The target was a TIGR03809 family protein from Methylobacterium.

Target sequence: MDIERLAETESTLSITDRLWRAEMRKVFGSDGVLLHGFGAERQGAPGTRLRTAFEARRSAIAAWRHVRRPAA

Starting antibody Fv, numbered sequentially along each chain: VH: EVQLVESGGGLVKPGGSLRLSCAASGFTISSYYMHWVRQAPGKGLEWVSSIFSDEITIYYADSVKGRFTISRDNSGNSLFLQMNSLRVEDTAVYYCARDDKVSGSSYYYGYMDNWGQGTLVTVSS VL: QSVLTQTPSASGTPGQRVTISCSGSRSNIGDNFVYWFQQFPGAAPQLLIYRNNKRQSGVPARFSGSKSDTSASLAISGLRSEDEAHYYCAAADLILEEVVFGGGTKVTVL

In silico complex, binder last:
Amino acid sequence: MDIERLAETESTLSITDRLWRAEMRKVFGSDGVLLHGFGAERQGAPGTRLRTAFEARRSAIAAWRHVRRPAA
Amino acid sequence: EVQLVESGGGLVKPGGSLRLSCAASGFTISSYYMHWVRQAPGKGLEWVSSIFSDEITIYYADSVKGRFTISRDNSGNSLFLQMNSLRVEDTAVYYCARDDKVSGSSYYYGYMDNWGQGTLVTVSS
Amino acid sequence: QSVLTQTPSASGTPGQRVTISCSGSRSNIGDNFVYWFQQFPGAAPQLLIYRNNKRQSGVPARFSGSKSDTSASLAISGLRSEDEAHYYCAAADLILEEVVFGGGTKVTVL
């Protein structure tokens, strides 16, 4: 496992997760993450700031998951 | 009365495929988040997959990604799990479960208030 | 290795209080509702507690749930022989993008 790459992906995930949570609260209120964070609405409507934050976060999760994946 | 009935389990060799079905009655499946949960003999519960009422939002456990596909047929009021490239580790009773939210789209995940009785999948040489 | 850590077993005599713990992380128990399921041998699981601390219809008041930070707890006050079962906690995990269960706790009534 590449420790430097792991640290980079964890940092990007932390930043994008924080941004996505902020956008969720703007759109859905203070309980937005609790009420909508696992649901379909977590992605936001096309062209919105929430959608942009969702997509960035999804990419960060994918990168982080890939670095952690056991060798095939 | 809400009922879920699983079928399609059986004995299959490693590398094989099975398609599980879950017939729903007493509610409209398209209005609910639906889940597959499995339990290996003598072991705990392991979530497998969920499909949301919008049919776009689908989740899979990491252990089954790329091998299993959740789907549903709204006209037949049924949920499915297509299982490919089966492994011994997939041996389990597979349960179909409904989210307990009834209002179309569920944000609270009243999680799994109704379960079927399960169908056994055995993957063995 | 379950994502949520439960004590594997708990026991008590009739009338005693038994507490089951469930430890997780911010992305699951911290950010999401916790659910508890009861499973008798040979049967499908049944929902016991939803949204951290609400009892499902038909569940006796002696069952209670709570959540603090990234941990959840199920308590059975006034333990009865019919409470002998396996108990599982569950929550969505927003980072793993999965529903996660605890490994289960077998409650034994002595």
């Amino acid at each position: 496992m590449d420790i430097e790459r792991l640290a980079e992906t964890e940092s990007t995930l932390s930043i994008t997760d924080r941004l996505w949570r902020a956008e969720m609260r703007k759109v859905f209120g203070s309980d937005g993450v609790l009420l909508h964070g696992f649901g379909a609405e977590r992605q936001g409507a096309p062209g919105t700031r929430l959608r942009t934050a969702f997509e960035a976060r999804r990419s960060a999760i994918a990168a982080w998951r890939h670095v952690r994946r056991p060798a095939a | 009365e809400v009922q879920l009935v699983e079928s399609g389990g059986g004995l299959v060799k490693p590398g094989g495929s099975l398609r599980l079905s879950c017939a729903a009655s007493g509610f409209t499946i398209s209005s609910y988040y639906m889940h597959w949960v499995r339990q290996a003999p003598g072991k705990g519960l392991e979530w497998v997959s969920s499909i949301f009422s919008d049919e776009i939002t689908i989740y899979y456990a990491d252990s089954v990604k790329g091998r299993f596909t959740i789907s549903r047929d709204n006209s037949g009021n049924s949920l499915f799990l297509q299982m490919n490239s089966l492994r011994v580790e997939d041996t389990a009773v597979y349960y179909c479960a409904r989210d307990d939210k009834v209002s179309g789209s569920s944000y609270y995940y009243g999680y799994m208030d109704n379960w079927g009785q399960g169908t056994l999948v055995t993957v063995s040489s | 290795q379950s994502v949520l850590t439960q004590t594997p077993s708990a026991s008590g005599t009739p009338g005693q209080r038994v507490t089951i713990s469930c430890s997780g992380s911010r992305s699951n128990i911290g950010d999401n509702f916790v659910y508890w399921f009861q499973q008798f041998p040979g049967a499908a699981p049944q929902l016991l507690i939803y949204r951290n601390n609400k009892r499902q219809s038909g569940v006796p008041a002696r069952f209670s749930g709570s959540k603090s930070d990234t941990s959840a707890s199920l308590a059975i006050s006034g333990l009865r022989s019919e409470d002998e079962a396996h108990y599982y906690c569950a929550a969505a995990d927003l980072i793993l993008e999965e529903v996660v269960f605890g490994g289960g706790t077998k409650v034994t009534v002595l």

All structures and effects on binding were computed, not measured.

## Variant 1

Heavy-chain Phe52→Met replaced a ring resting on target Phe38, Gly39 and Ala40, and light-chain Ile95→Leu altered a contact with target Leu13 and Trp64. The variant was predicted to bind worse than the starting design, which remained the current lead. Met52 only grazed target Phe38 and Leu95 lost target Trp64, suggesting that shape mattered beyond hydrophobicity.

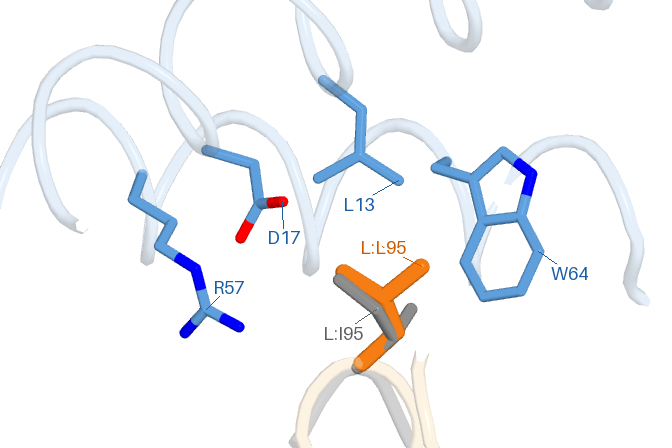
Light-chain Ile95→Leu (old side chain gray, new orange) with target Leu13, Asp17, Arg57 and Trp64 (blue). The close-ups each come from a single predicted structure, whose polar contacts are dashed; a bond that most other predictions lack is treated as absent in the text.

## Variant 2

Heavy-chain Tyr33→Asn and Tyr108→His accompanied light-chain Ala92→Pro. Tyr33 had no stable contact, Tyr108 touched target Leu35, and Ala92 touched target Phe38. Together the edits appeared to improve modelled binding and were carried forward. Asn33 and His108 made no lasting contact, while Pro92 stayed against target Phe38. Light-chain Asn32 and Leu94 gained target Phe38 and Val33, respectively. Proline may have stiffened its loop, although its effect was not isolated.

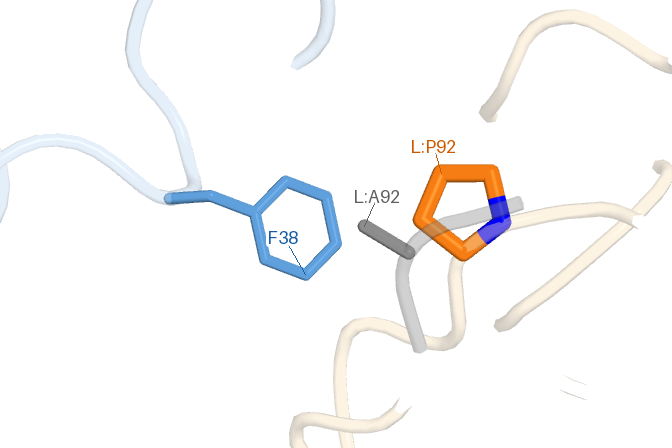
Light-chain Ala92→Pro with target Phe38.

## Variant 3

Light-chain Phe33→Asp and Asp93→Trp changed residues that lay against target Leu34 and brushed target Phe38, respectively. The variant was dropped, with far worse predicted binding. No reliable pose emerged, so contacts could not explain the loss.

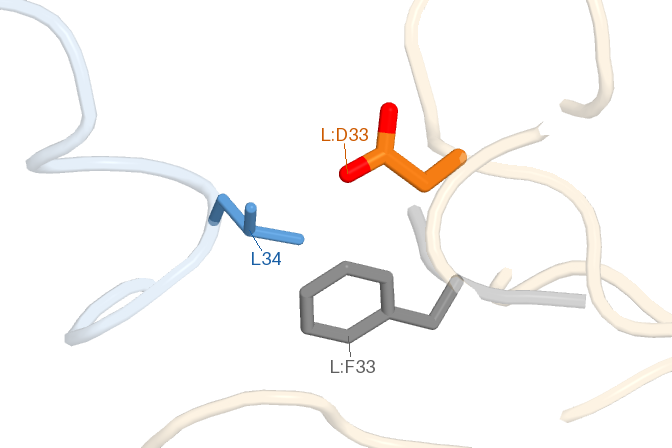
Light-chain Phe33→Asp with target Leu34.

## Variant 4

Heavy-chain Tyr59→Glu and Tyr107→Trp joined light-chain Arg26→Trp. Tyr59 lay against and hydrogen-bonded to target Arg42 and Phe38, the latter through its backbone. Tyr107 touched target Leu35 and Gly39, and Arg26 sat near target Arg21. The modelled complex was less tight than the current lead's. Glu59 paired with target Arg42, Trp107 met target Leu35 and His36, and Trp26 met target Asp17. These contacts may not have offset losing the tyrosine's hold on Phe38.

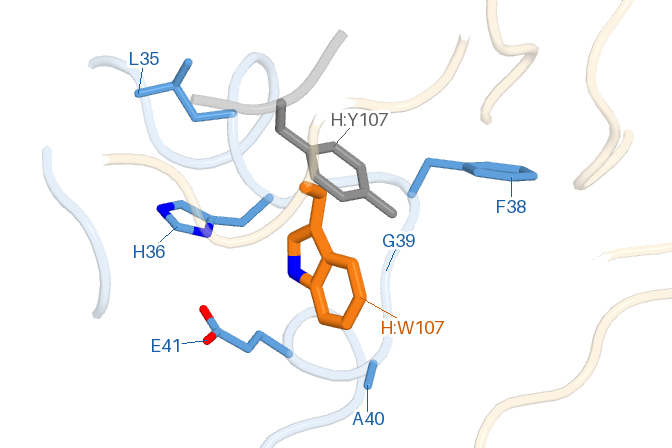
Heavy-chain Tyr107→Trp with target Leu35, His36 and Phe38 through Glu41.

## Variant 5

Heavy-chain Asp54→Asn altered a marginal contact with target Ala40, and light-chain Asp31→Arg reversed a charge salt-bridged to target Arg21. Predicted affinity was about unchanged, and neither edit was kept. Asn54 remained peripheral, while Arg31 lay against target Arg21 despite their like charges, suggesting that the bridge was dispensable.

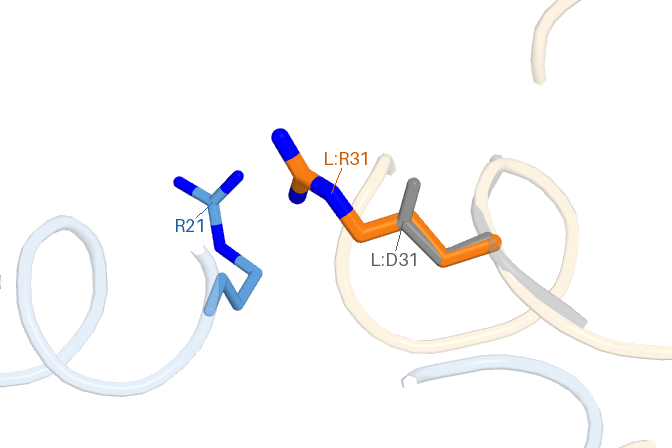
Light-chain Asp31→Arg with target Arg21.

## Variant 6

Heavy-chain Tyr59→Val and Tyr107→Phe came with light-chain Glu97→Asp. Tyr59 engaged target Phe38 and Arg42, Tyr107 touched target Leu35 and Gly39, and Glu97 paired with target Arg42. This binder was predicted to hold the target far worse than the current lead. Asp97 preserved the salt bridge and Phe107 retained only target Gly39. Val59 lost all stable contact, plausibly the main cost.

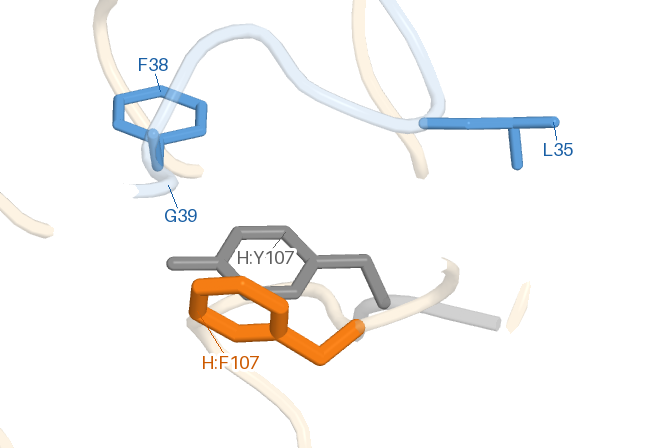
Heavy-chain Tyr107→Phe with target Leu35, Phe38 and Gly39.

## Variant 7

Heavy-chain Tyr107→Ser removed a ring touching target Leu35 and Gly39, and heavy-chain Tyr109→Glu removed one touching target Phe38. The edits appeared to have little effect on computed binding and were not kept. Ser107 formed a hydrogen bond between its backbone and that of target Leu35, while Glu109 only skimmed target Phe38. New light-chain contacts, including Val99 with target Phe38, may have compensated.

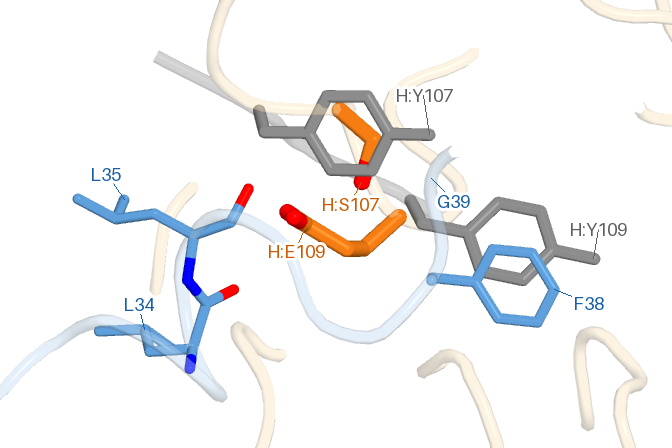
Heavy-chain Tyr107→Ser and Tyr109→Glu with target Leu34, Leu35, Phe38 and Gly39.

## Variant 8

Light-chain Asn32→Ser and Glu98→Ala shortened residues that rested on target Phe38 and grazed target Arg65, respectively. The variant became the current lead, with better predicted binding. Both new residues made only faint contact, but heavy-chain Tyr107 gained target His36, and heavy-chain Tyr109 touched target Gly39 and hydrogen-bonded to target Glu41. The benefit may therefore have been indirect.

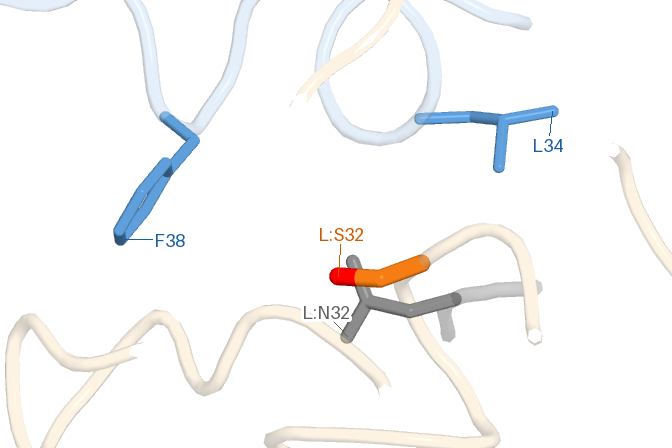
Light-chain Asn32→Ser with target Leu34 and Phe38.

## Variant 9

Light-chain Asp31→Tyr replaced a residue paired with target Arg21 and touching target Val33. Light-chain Leu96→Pro replaced one lying against target Trp64, with a backbone hydrogen bond to target Arg65. The modelled complex was far less tight than the current lead's. The nonpolar contacts survived, but the salt bridge and hydrogen bond disappeared, as did the heavy-chain contacts just gained. Because the bridge had seemed dispensable, proline's backbone constraint was the likelier cause.

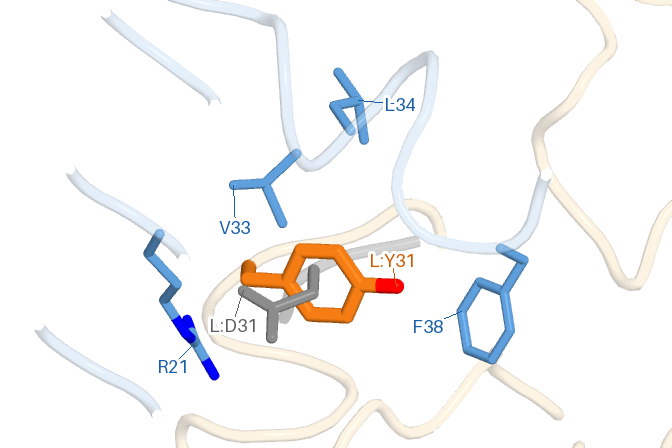
Light-chain Asp31→Tyr with target Arg21, Val33, Leu34 and Phe38.

## Variant 10

Heavy-chain Thr57→Ser trimmed a residue brushing target Ala40 and Arg42, and heavy-chain Tyr59→Trp enlarged the ring engaging target Phe38 and Arg42. The pair greatly weakened predicted affinity. Ser57 disengaged, and Trp59 touched only target Arg42, without either hydrogen bond. An aromatic ring alone seemed insufficient here.

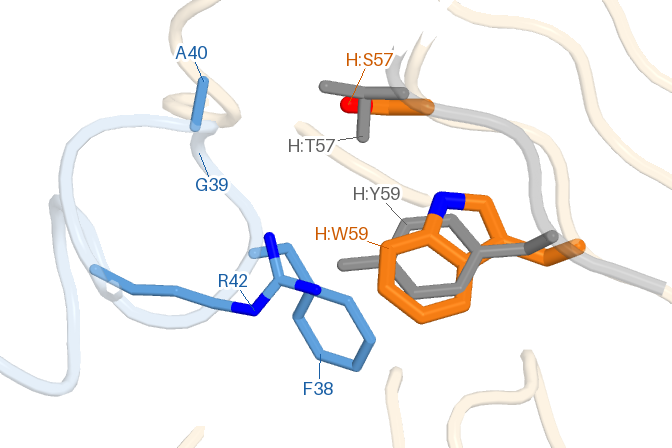
Heavy-chain Tyr59→Trp and Thr57→Ser with target Phe38, Gly39, Ala40 and Arg42.

## Variant 11

Heavy-chain Tyr111→Phe changed a residue without stable contact, and light-chain Asp31→Gly removed the side chain engaging target Arg21 and Val33. This binder was predicted to hold the target better and became the current lead. Phe111 remained uninvolved and Gly31 made only glancing contact, but light-chain Arg26 gained contact with target Arg18 and a backbone hydrogen bond to target Arg21. Glycine may have let the loop settle closer.

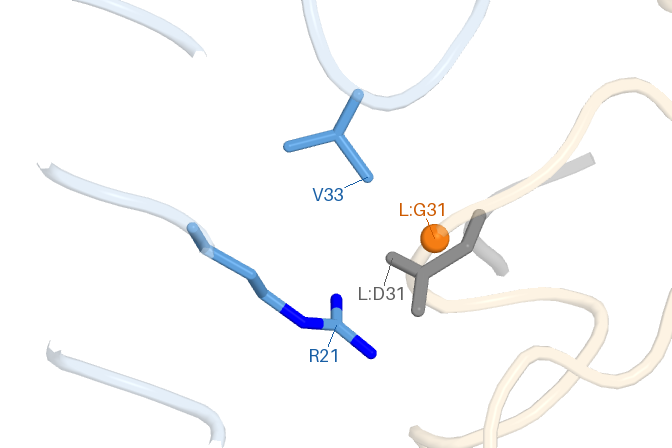
Light-chain Asp31→Gly with target Arg21 and Val33.

## Variant 12

Heavy-chain Asp54→Glu and Tyr109→Phe changed residues that grazed target Ala40 and now rested on target Leu35, respectively. The edits appeared to impair modelled binding severely. Glu54 disengaged, Phe109 shifted to target Phe38, and light-chain Gly30 lost its hydrogen bond to target Arg21. These conservative edits may have shifted the wider interface.

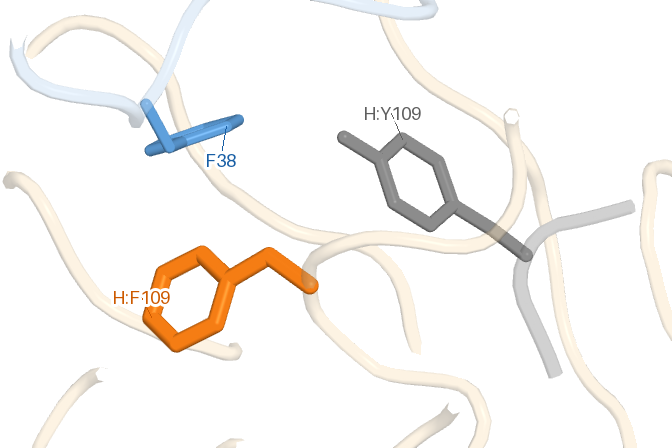
Heavy-chain Tyr109→Phe with target Phe38, the old binder overlaid on the new pose.

## Variant 13

Light-chain Ile95→Thr and Leu96→Glu introduced polar side chains. Ile95 contacted target Leu13, Ile61 and Trp64, while Leu96 engaged target Trp64 and Arg65. The variant was dropped, with far worse predicted binding. Thr95 retained only Trp64. Glu96 also kept Trp64 and exchanged its backbone hydrogen bond for salt bridges to target Arg65 and Arg68. Charge pairing apparently could not replace hydrophobic coverage.

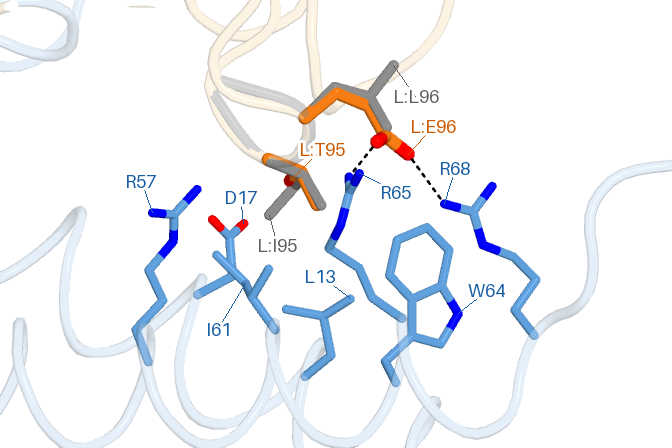
Light-chain Ile95→Thr and Leu96→Glu with target Leu13, Ile61, Trp64, Arg65 and Arg68.

## Variant 14

Heavy-chain Tyr109→Arg accompanied light-chain Ser27→Thr and Pro92→Glu. The old residues respectively touched target Leu35, Arg21 (faintly) and Phe38. The modelled complex was much less tight than the current lead's. Arg109 lost stable contact, Thr27 stayed marginal, and Glu92 lay against target Phe38. Placing a carboxylate against that nonpolar ring may have contributed.

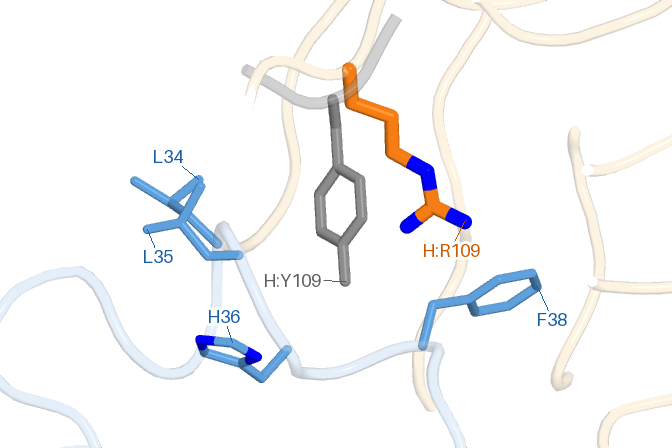
Heavy-chain Tyr109→Arg with target Leu34, Leu35, His36 and Phe38.

## Variant 15

Light-chain Leu94→Gly removed a side chain touching target Trp20, Gly37 and Phe38, and light-chain Leu96→Ser shortened the residue engaging target Trp64 and Arg65. Predicted affinity fell sharply. Gly94 kept only its backbone hydrogen bond to target Arg57, and Ser96 merely brushed target Arg65. Lost hydrophobic burial was the likely cause.

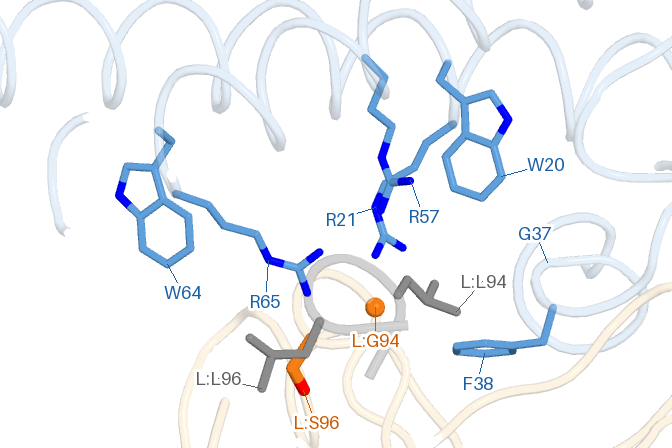
Light-chain Leu94→Gly and Leu96→Ser with target Trp20, Gly37, Phe38, Arg57, Trp64 and Arg65.

## Variant 16

Heavy-chain Asp54→Ile and Thr57→Leu changed loose contacts around target Ala40, while light-chain Leu96→Glu altered the partner of target Trp64 and Arg65. The edits appeared to impair computed binding greatly. Ile54 stayed marginal and Leu57 settled on target Gly39 and Ala40. Glu96 kept both contacts and added salt bridges to target Arg65 and Arg68. The contacts did not explain the loss, though partly burying a charge may have been costly.

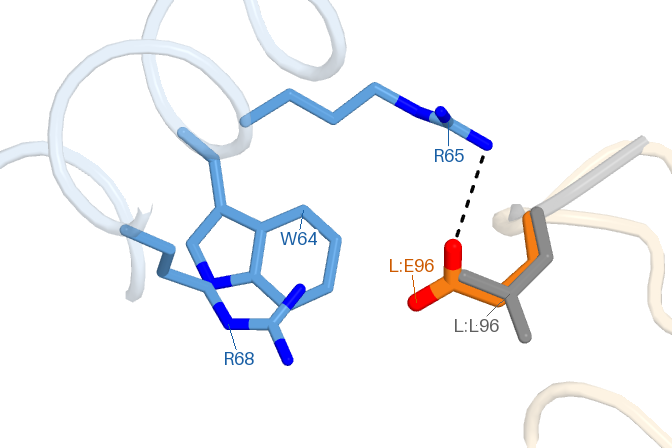
Light-chain Leu96→Glu with target Trp64, Arg65 and Arg68.

## Variant 17

Heavy-chain Tyr109→Phe joined light-chain Ser32→Gly and Asp93→Ser. Tyr109 rested on target Leu35, while Ser32 and Asp93 skimmed target Leu34 and Phe38, respectively. The variant was dropped, with far worse predicted binding. Gly32 and Ser93 stayed peripheral, Phe109 again moved to target Phe38, and light-chain Arg26 lost target Asp17 and Arg18. The tyrosine hydroxyl may have helped position this lead, although no variant isolated it.

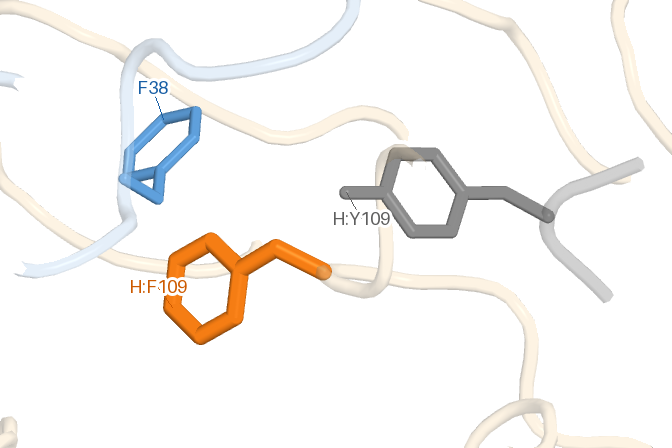
Heavy-chain Tyr109→Phe with target Phe38, the old binder overlaid on the new pose.

## Final design

Variant 11 was best overall, with far better predicted binding than the start. It carried heavy-chain Tyr33→Asn, Tyr108→His and Tyr111→Phe, and light-chain Asp31→Gly, Asn32→Ser, Ala92→Pro and Glu98→Ala.

Final sequence: VH: EVQLVESGGGLVKPGGSLRLSCAASGFTISSYNMHWVRQAPGKGLEWVSSIFSDEITIYYADSVKGRFTISRDNSGNSLFLQMNSLRVEDTAVYYCARDDKVSGSSYHYGFMDNWGQGTLVTVSS VL: QSVLTQTPSASGTPGQRVTISCSGSRSNIGGSFVYWFQQFPGAAPQLLIYRNNKRQSGVPARFSGSKSDTSASLAISGLRSEDEAHYYCAAPDLILEAVVFGGGTKVTVL

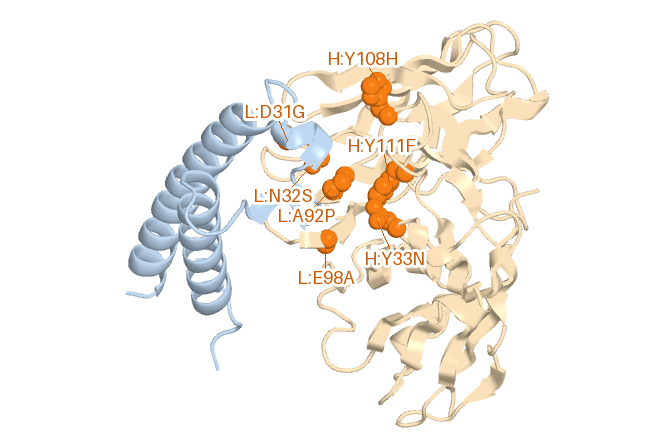
The final complex, with the target pale blue, the binder pale orange and changed side chains as orange spheres.

The predictions favored hydrophobic light-chain Leu94, Ile95 and Leu96 covering target Leu13, Trp20, Phe38, Ile61 and Trp64, with backbone hydrogen bonds to target Arg57 and Arg65. Heavy-chain Phe52 and Tyr59 and light-chain Pro92 and Val99 also surrounded target Phe38. Of the residues tried at heavy-chain 59, only tyrosine engaged both that residue and target Arg42, which also paired with light-chain Glu97. Aromatic light-chain Phe33 and heavy-chain Tyr109 covered the target's Leu34–Leu35 patch, although an earlier lead tolerated losing Tyr109.

Predicted gains came from combined edits that included small residues at light-chain 31, 32 and 98 and proline at light-chain 92. The predictions disfavored variants that replaced heavy-chain Tyr59, shrank light-chain 94–96 or made them polar, or put acidic residues at light-chain 33, 92 or 96, even when new salt bridges formed.